Designing a minibinder for a Paenibacillaceae polyketide cyclase

The target is a polyketide cyclase from Paenibacillaceae: MATNEYYMPTEWRIKGDIWEVFEICSNFPDYQRWWPSVYLKIDSAGKDLETGGEVYAILSKSKLPYKLRWQSCKTGEQAPHSISLKGTGDLTGHGTWTFQQDGDYVNARFDWYVTADKPLLRYLSPIFKPLFRANHYWAMDRGKESLERELERRRKAGISDPG

The starting binder is: SRRGNKTPAEVVVDFMGDAQEISYDQVNGRITSREWERRVARYQRYYLDRYGVDFSRLDIEDFMEEDLSPEGQEQFLRDLRAKLEEVARRLQ

Computed backbone of the complex, before any changes:
Amino acid sequence: MATNEYYMPTEWRIKGDIWEVFEICSNFPDYQRWWPSVYLKIDSAGKDLETGGEVYAILSKSKLPYKLRWQSCKTGEQAPHSISLKGTGDLTGHGTWTFQQDGDYVNARFDWYVTADKPLLRYLSPIFKPLFRANHYWAMDRGKESLERELERRRKAGISDPG
Amino acid sequence: SRRGNKTPAEVVVDFMGDAQEISYDQVNGRITSREWERRVARYQRYYLDRYGVDFSRLDIEDFMEEDLSPEGQEQFLRDLRAKLEEVARRLQ
């Protein structure tokens, strides 16, 4: 059975505050600053005509075999628990961040649903599917490391004052 | 074979096979994403040194086609070897 959908869930367990983690993950253009191993360039690309939300053109890094050029747009959020987004271009699909505070830790989950109905991806899927998944999980592992560094930067700068 | 070594298409297929194997290992948890990254880099260096093909420059668009009719998709698949040779030439 040929499939044109990929489902790639990721779970992070991050020592920190859910509101701060939510704020960082919700601010897509700032990914270029704190998550630079993956997000090479992010530019405003106007407004989404259906939702009115800001669209961002993204150049992101993959290790094998490619760079990705795509656009993202937030499609909904419920602070501090969820963020929904859609993507078009090289990454066509939709995703959802979900967050839950568990003591001193935030359990953050990203669910990424990518659709690929291009002849190459369909006919060469045995080769490309594991590469595509491995690249995504590599990118998310770098993201967890980067978020932890960003929280540390904020703590040292006094921004993370909890009250 | 033709020059006592691999054709351009064979080089691409071999690289993709090597990349596929280590990617399964990573997805299945047998190696970390850091180890996977290191192995990708080693394979990229190997193919560059041995065959002059720089897979670090590979773009997903090298493998993407416009959406095609069912007949066009069948023709693309029949012409796949020629496509892989074109990709290899672009990376030299």
């Amino acid at each position: 059975m040929a499939t044109n959908e990929y489902y790639m869930p990721t779970e992070w367990r991050i020592k920190g505050d859910i509101w701060e983690v939510f704020e960082i993950c919700s601010n897509f253009p700032d990914y270029q600053r704190w998550w630079p191993s993956v997000y090479l360039k992010i530019d405003s690309a106007g407004k989404d005509l259906e939702t009115g939300g800001e669209v961002y053109a993204i150049l992101s890094k993959s290790k094998l075999p490619y760079k990705l050029r795509w656009q993202s747009c937030k499609t909904g959020e419920q602070a501090p628990h969820s963020i929904s987004l859609k993507g078009t271009g090289d990454l066509t699909g939709h995703g959802t961040w979900t967050f839950q505070q568990d003591g001193d830790y935030v359990n953050a989950r990203f669910d990424w649903y990518v659709t690929a109905d291009k002849p190459l991806l369909r006919y060469l899927s045995p080769i490309f599917k594991p590469l595509f998944r491995a690249n995504h999980y590599w990118a998310m592992d770098r993201g967890k490391e980067s978020l932890e560094r960003e929280l540390e930067r904020r703590r040292k700068a006094g921004i993370s004052d909890p009250g | 074979s033709r020059r006592g070594n691999k054709t351009p298409a064979e080089v691409v297929v071999d690289f993709m096979g090597d990349a596929q194997e280590i990617s399964y290992d990573q997805v299945n948890g047998r190696i970390t994403s850091r180890e996977w990254e290191r192995r990708v880099a080693r394979y990229q260096r190997y193919y560059l040194d041995r065959y002059g093909v720089d897979f670090s420059r590979l773009d997903i668009e090298d493998f993407m086609e416009e959406d095609l009719s069912p007949e066009g998709q069948e023709q693309f698949l029949r012409d796949l070897r020629a496509k892989l040779e074109e990709v290899a030439r672009r990376l030299q």

All structures and binding outcomes here are computed predictions, and none comes from an assay.

1. Can you estimate whether phenylalanine in place of the binder's Trp36 strengthens, weakens or preserves binding? In the starting binder, our working design for now, this helix 2 residue touches the target's Lys63, Leu64, Ala134, Asn135 and Trp138. Binding weakens greatly, by this estimate, so Trp36 stays. Phe36 misses Asn135, and the binder's Gln26 loses its hydrogen bond to the target's backbone. The smaller ring probably underfills the site.

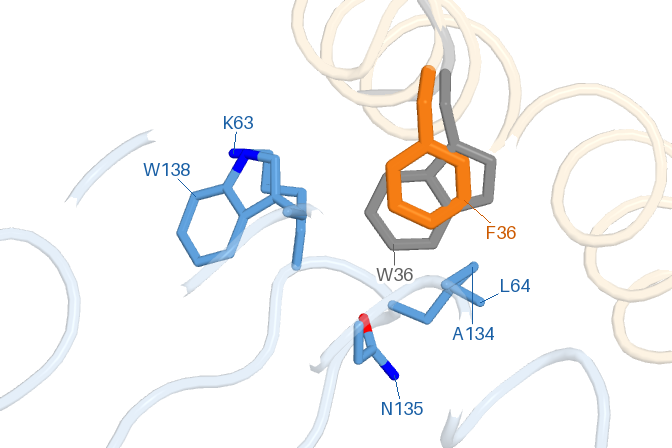
Phenylalanine (orange) replaces Trp36 (gray) among target residues (blue) Lys63, Leu64, Ala134, Asn135 and Trp138. In every panel, a dashed line is a polar contact in that particular model; a bond that most other predictions lack is treated as absent in the text.

2. Would asparagine in place of Gln26, glutamine in place of Glu65 and alanine in place of Leu68 be a gain or a loss? Gln26, in helix 1, hydrogen-bonds to the backbone of target Ala134, while Glu65 grazes the target's Lys118 and Pro119, and Leu68 rests on Pro119. A large predicted loss, and the working design stands. No reliable placement emerges. Shorter side chains may fall short of their partners, but the mutations cannot be judged separately.

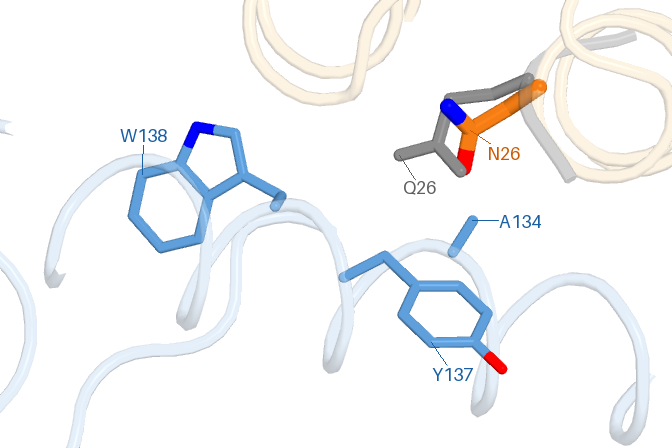
Asparagine replaces Gln26 near target Ala134, Tyr137 and Trp138, overlaid on the earlier pose.

3. Does tryptophan in place of each of Tyr24, Gln26 and Gln73 render the binder less effective? They meet the target at Pro130, Ala134 and Arg122/Tyr123 respectively, the glutamines through hydrogen bonds. Yes, far less effective in the prediction, so none is kept. The model cannot place this binder with confidence. Perhaps the bulky rings crowd the target's helices while sacrificing the glutamines' bonds.

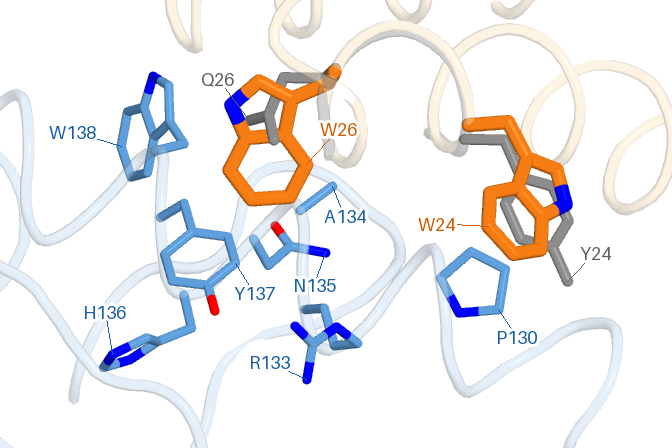
Tryptophans replace Gln26 and Tyr24 near target Pro130, Arg133 and Ala134, overlaid on the earlier pose.

4. How do you assess phenylalanine in place of both Tyr24 and Ser33, with valine in place of Glu37: is binding damaged? Tyr24 touches target Pro130. In helix 2, Ser33 hydrogen-bonds to the target's Asp141 and Arg142, and Glu37 bonds to its Lys63 and Trp138. It isn't; predicted binding improves, and this becomes the working design. The pose shifts, with Phe24 still on Pro130, Phe33 against Ala134 and Tyr137, and Val37 on Trp138. The binder's Phe15 and Met16 now reach target Pro65. Added nonpolar contact may help, though no one mutation can claim the credit.

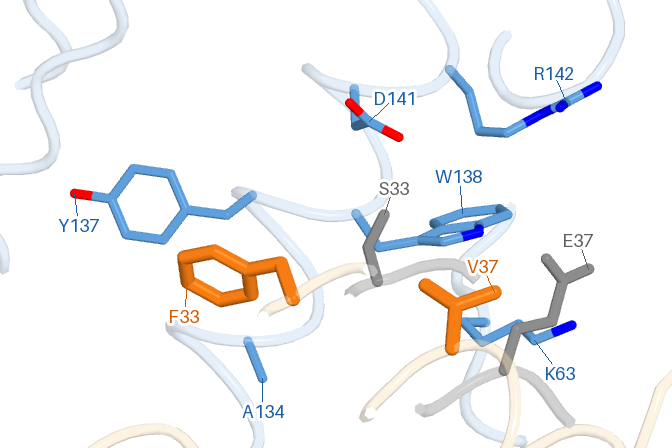
Phenylalanine replaces Ser33 and valine replaces Glu37 near target Lys63, Tyr137, Trp138 and Asp141.

5. Is there any binding benefit from tryptophan in place of Phe55, a binder loop residue lying against target Pro65? None. It is a severe predicted liability, so Phe55 remains. Trp55 still touches Pro65, but the binder loses Ser56's backbone hydrogen bond to target Lys61 and Arg34's salt bridge to target Asp141. The larger ring may nudge the binder out of alignment.

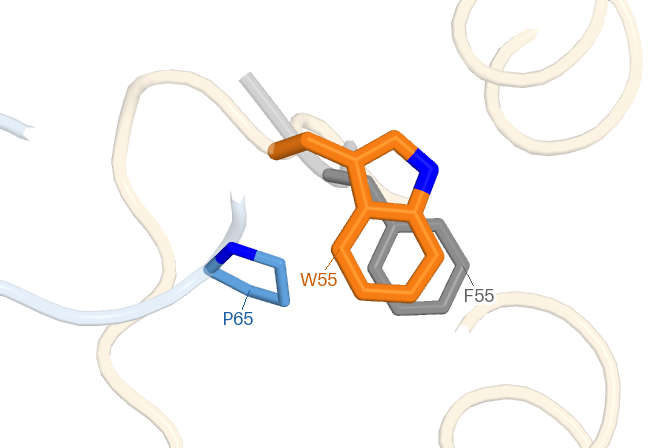
Tryptophan replaces Phe55 beside target Pro65.

6. True or false: isoleucine in place of Phe33, methionine in place of Ile60 and asparagine in place of Leu80 make a weaker binder? Phe33 touches the target's Ala134 and Tyr137. Ile60, in helix 3, touches its Leu120 and Pro65, sharing a backbone hydrogen bond with the latter, and Leu80, in helix 4, meets its Leu124. True, it is predicted to be much weaker, and the set is dropped. The pose becomes uncertain. Polar asparagine facing a leucine is one plausible cause.

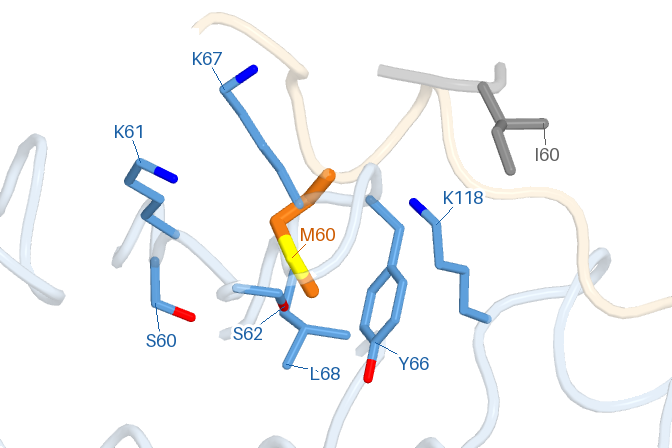
Methionine replaces Ile60 near target Tyr66, Lys67 and Lys118, overlaid on the earlier pose.

7. What is your best estimate for proline in place of Leu58, tryptophan in place of Arg81 and tyrosine in place of Leu84: stronger, weaker or unchanged? Leu58 brushes the target's Pro65 and Tyr66. In helix 4, Arg81 hydrogen-bonds to the backbone of target Tyr123, and Leu84 nestles among target Leu124, Ile127 and Leu131. Far weaker, by this estimate, so we keep the working design. No dependable complex is modelled. The aromatics may overfill this patch, or proline may distort the binder's loop.

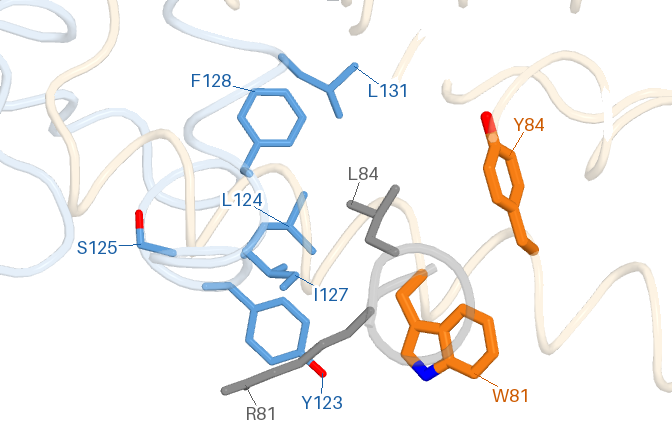
Tryptophan replaces Arg81 and tyrosine replaces Leu84 near target Tyr123, Leu124 and Ile127, overlaid on the earlier pose.

8. Would glutamine in place of Arg57, leucine in place of Ile60 and arginine in place of Glu61 bring a gain or a loss? Arg57 skims target Lys67, Ile60 holds target Pro65 and Leu120, and Glu61 forms a salt bridge with target Lys118. A heavy predicted loss, and nothing carries forward. The binder sits differently, with none of the new residues in lasting contact. Reversing the charge opposite Lys118 is a reasonable suspect.

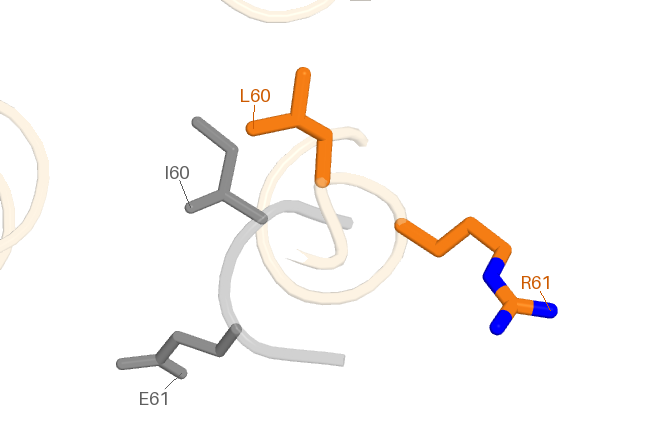
Arginine replaces Glu61 and leucine replaces Ile60, with the old binder overlaid on the new pose and no target residue near enough to draw.

9. Does serine in place of Phe33, whose ring lies against the target's Ala134 and Tyr137, render the binder less effective? No, it is predicted to be more effective, and this is the new working design. The restored Ser33 hydrogen-bonds to target Asp141, although the binder's Arg34 gives up its salt bridge there. A small hydroxyl seems to suit this spot beside a carboxylate. Trial 4's gain therefore appears to come from Phe24, Val37 or both.

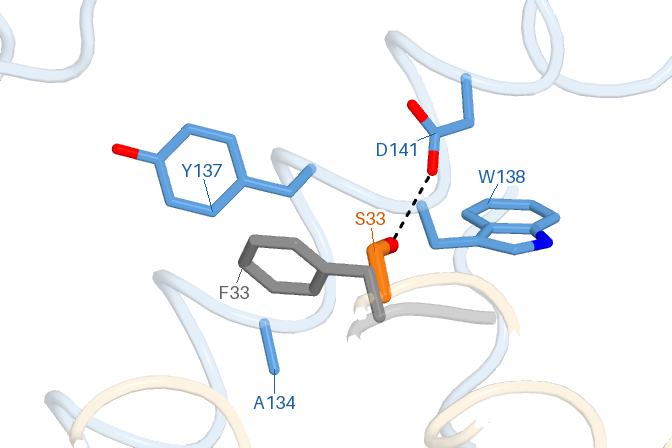
Serine replaces Phe33 near target Ala134, Tyr137, Trp138 and Asp141.

10. Can you assess whether valine in place of Ala19, tyrosine in place of Gln20 and phenylalanine in place of Gln26 damage binding? Along helix 1, Ala19 lightly touches the target's Leu64 and Leu131, Gln20 hydrogen-bonds to the backbone of its Ile127, and Gln26 lies against its Ala134. They do; predicted binding suffers badly, and they are set aside. No trustworthy pose is found. Each adds bulk, which may hold the helix away from the target.

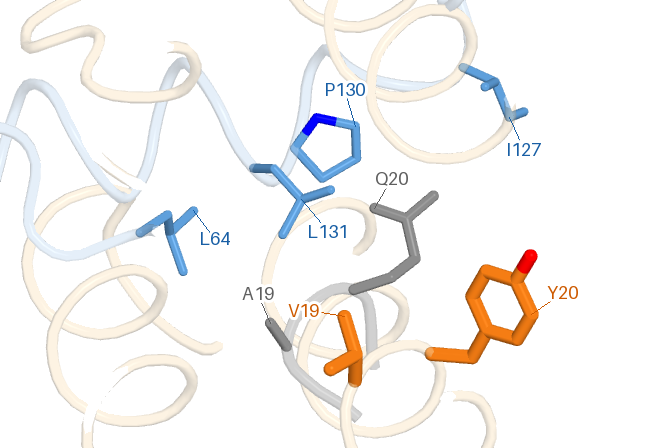
Tyrosine replaces Gln20 and valine replaces Ala19 near target Leu64, Ile127 and Leu131, overlaid on the earlier pose.

11. Any benefit from leucine in place of Ser23, isoleucine in place of Ser33 and tyrosine in place of Trp36? On the target, Ser23 touches Pro130 and Leu131, Ser33 bonds to Asp141, and Trp36 spans Lys63, Leu64, Ala134 and Trp138. None; the set is a major predicted liability and is discarded. Leu23 keeps the same partners, but Ile33 trades the hydrogen bond for contact with Ala134, and Tyr36 reaches only Leu131 and Ala134. Losing the bridge between the target's loop and helix probably contributes.

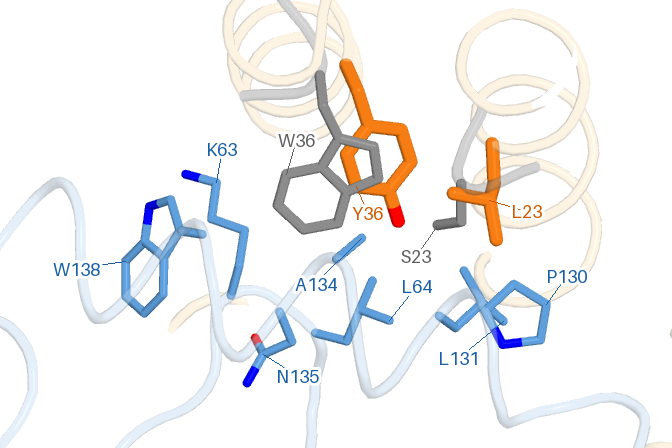
Tyrosine replaces Trp36 and leucine replaces Ser23 near target Leu64, Pro130, Leu131 and Trp138.

12. True or false: glutamate in place of Gln20, proline in place of Glu61 and isoleucine in place of Leu77 weaken binding? Gln20 bonds to the backbone of target Ile127, Glu61 pairs with target Lys118, and Leu77 leans on target Tyr123. True, predicted binding falls steeply, and the working design holds. The binder's position is unresolved. Glutamate cannot donate a hydrogen bond as glutamine does, and proline cannot form a salt bridge, so either might matter.

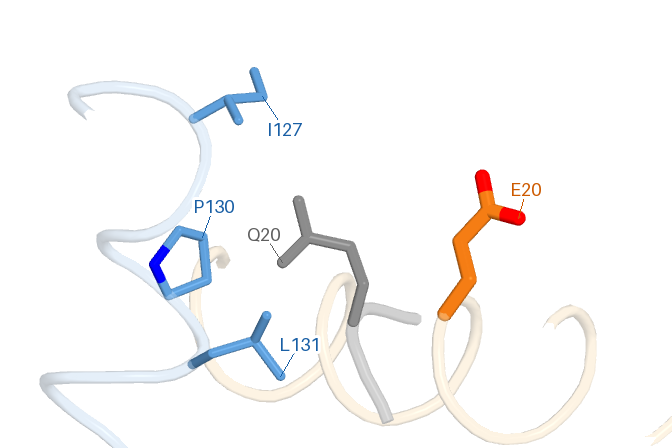
Glutamate replaces Gln20 near target Ile127, Pro130 and Leu131, overlaid on the earlier pose.

13. With Phe24 and Val37 now present, would you expect phenylalanine in place of Trp36 to strengthen, weaken or preserve binding? The tryptophan touches the target's Lys63, Leu64, Ala134 and Trp138. It weakens sharply, by this estimate, and Trp36 again stays. This time no convincing pose appears. Since Trp36 no longer touches target Asn135, that contact cannot be the whole explanation; the breadth of its ring system likely matters.

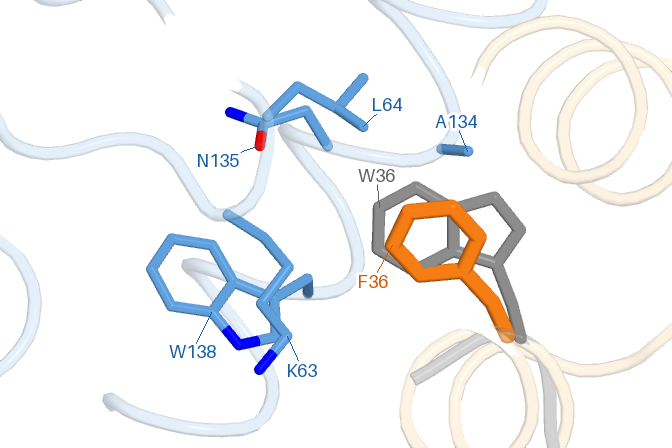
Phenylalanine replaces Trp36 near target Lys63, Leu64, Ala134 and Trp138, overlaid on the earlier pose.

14. Is it a gain or a loss to put isoleucine in place of Ala19, glutamine in place of Val40 and glycine in place of Glu61? Ala19 grazes the target's Leu64 and Leu131, Val40 touches its Lys63, and Glu61 meets its Lys118 and Leu120. A large predicted loss, so the working design continues. The model settles on no clear arrangement. Glycine removes the acid and may loosen helix 3, while isoleucine may crowd position 19.

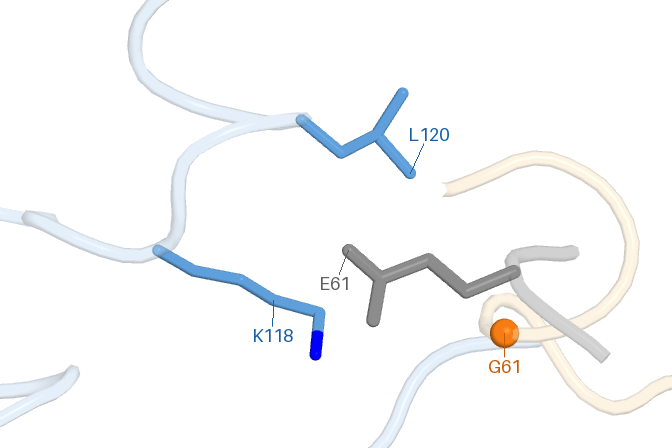
Glycine replaces Glu61 near target Lys118 and Leu120, overlaid on the earlier pose.

15. Do alanine in place of Val40, proline in place of Ile60 and lysine in place of Arg81 make the binder less effective? Val40 touches target Lys63, Ile60 shares a backbone hydrogen bond with target Pro65, and Arg81 lies along target Tyr123. Yes, much less effective as modelled, and they are not adopted. In a different pose, Pro60 meets the target's Tyr123 and Ile127, while Ala40 and Lys81 find no consistent partner. Proline lacks a backbone NH, which could undo the pairing with Pro65.

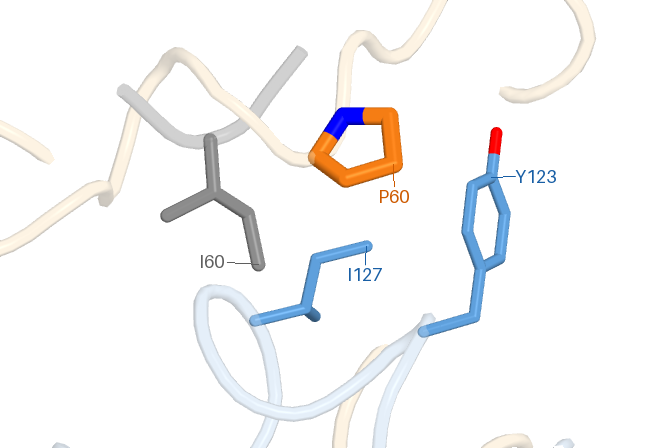
Proline replaces Ile60 near target Tyr123 and Ile127, with the old binder overlaid on the new pose.

16. In your assessment, do tyrosine in place of Met16, leucine in place of Phe24 and glutamate in place of Asp59 damage binding? Met16 touches target Pro65, Phe24 covers target Pro130, and Asp59 hydrogen-bonds to the backbone of target Lys67. They do; predicted binding suffers greatly, so we leave them out. Yet Tyr16 bonds to Pro65's backbone and reaches target Phe128, Leu24 retains Pro130, and Glu59 forms salt bridges with the target's Lys67 and Arg69. Asp59's backbone bond goes, as does binder Leu84's contact with target Leu124, but the contacts do not readily explain such a drop.

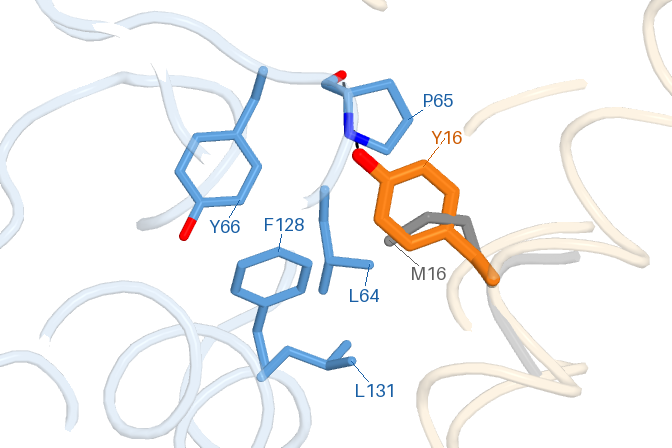
Tyrosine replaces Met16 near target Leu64, Pro65 and Phe128.

17. Does any benefit come from leucine in place of Phe15, isoleucine in place of Phe24 and phenylalanine in place of Leu77? These residues touch the target's Pro65, Pro130 and Tyr123 respectively. None; together they are a serious predicted liability, and the working design is retained. The complex cannot be modelled with confidence. Aromatic rings stack well against proline, so removing them may be costly, though Phe77 could also contribute.

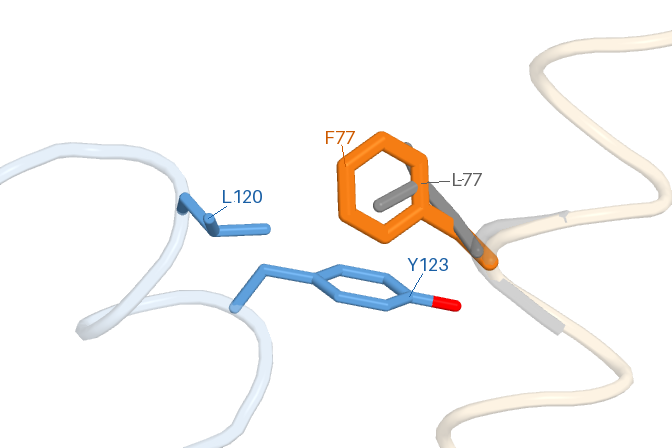
Phenylalanine replaces Leu77 near target Leu120 and Tyr123, overlaid on the earlier pose.

The best design is that of trial 9, with phenylalanine in place of the original Tyr24 and valine in place of Glu37. It has a confidently modelled interface and is predicted to bind far better than the start: SRRGNKTPAEVVVDFMGDAQEISFDQVNGRITSREWVRRVARYQRYYLDRYGVDFSRLDIEDFMEEDLSPEGQEQFLRDLRAKLEEVARRLQ

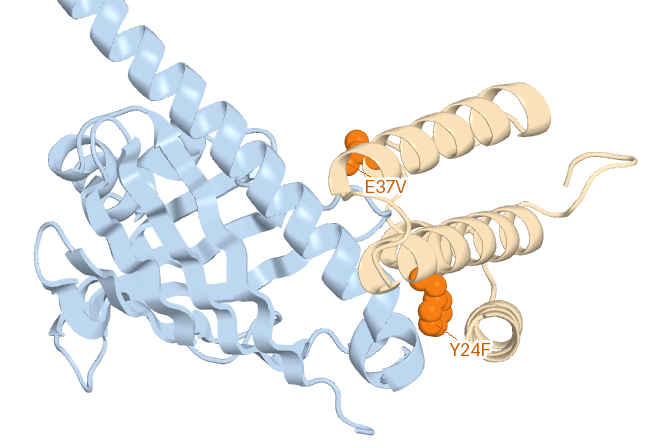
The final complex shows the target in pale blue, the binder in pale orange and the side chains changed from the start as orange spheres.

So what does this target want? The predictions favor a largely nonpolar face with well-placed polar contacts. Single mutations give the clearest evidence: tryptophan at binder position 36, bridging the target's Lys63 and Leu64 to its Ala134 and Trp138; phenylalanine rather than tryptophan at 55, against its Pro65; and serine rather than phenylalanine at 33, beside its Asp141. Phe24 on target Pro130 and Val37 on target Trp138 are favored as a pair.

Less certainly, because they were changed only in groups, the predictions favor keeping Phe15, Met16 and Ile60 around target Pro65, and leucines at 77, 80 and 84 along the target helix from Tyr123 to Leu131. The same goes for Gln20 bonding to target Ile127's backbone and acidic Glu61 facing target Lys118. They argue against a smaller ring at 36, extra bulk along helix 1, and proline at 60 or 61, and they suggest that new contacts alone do not make a better binder.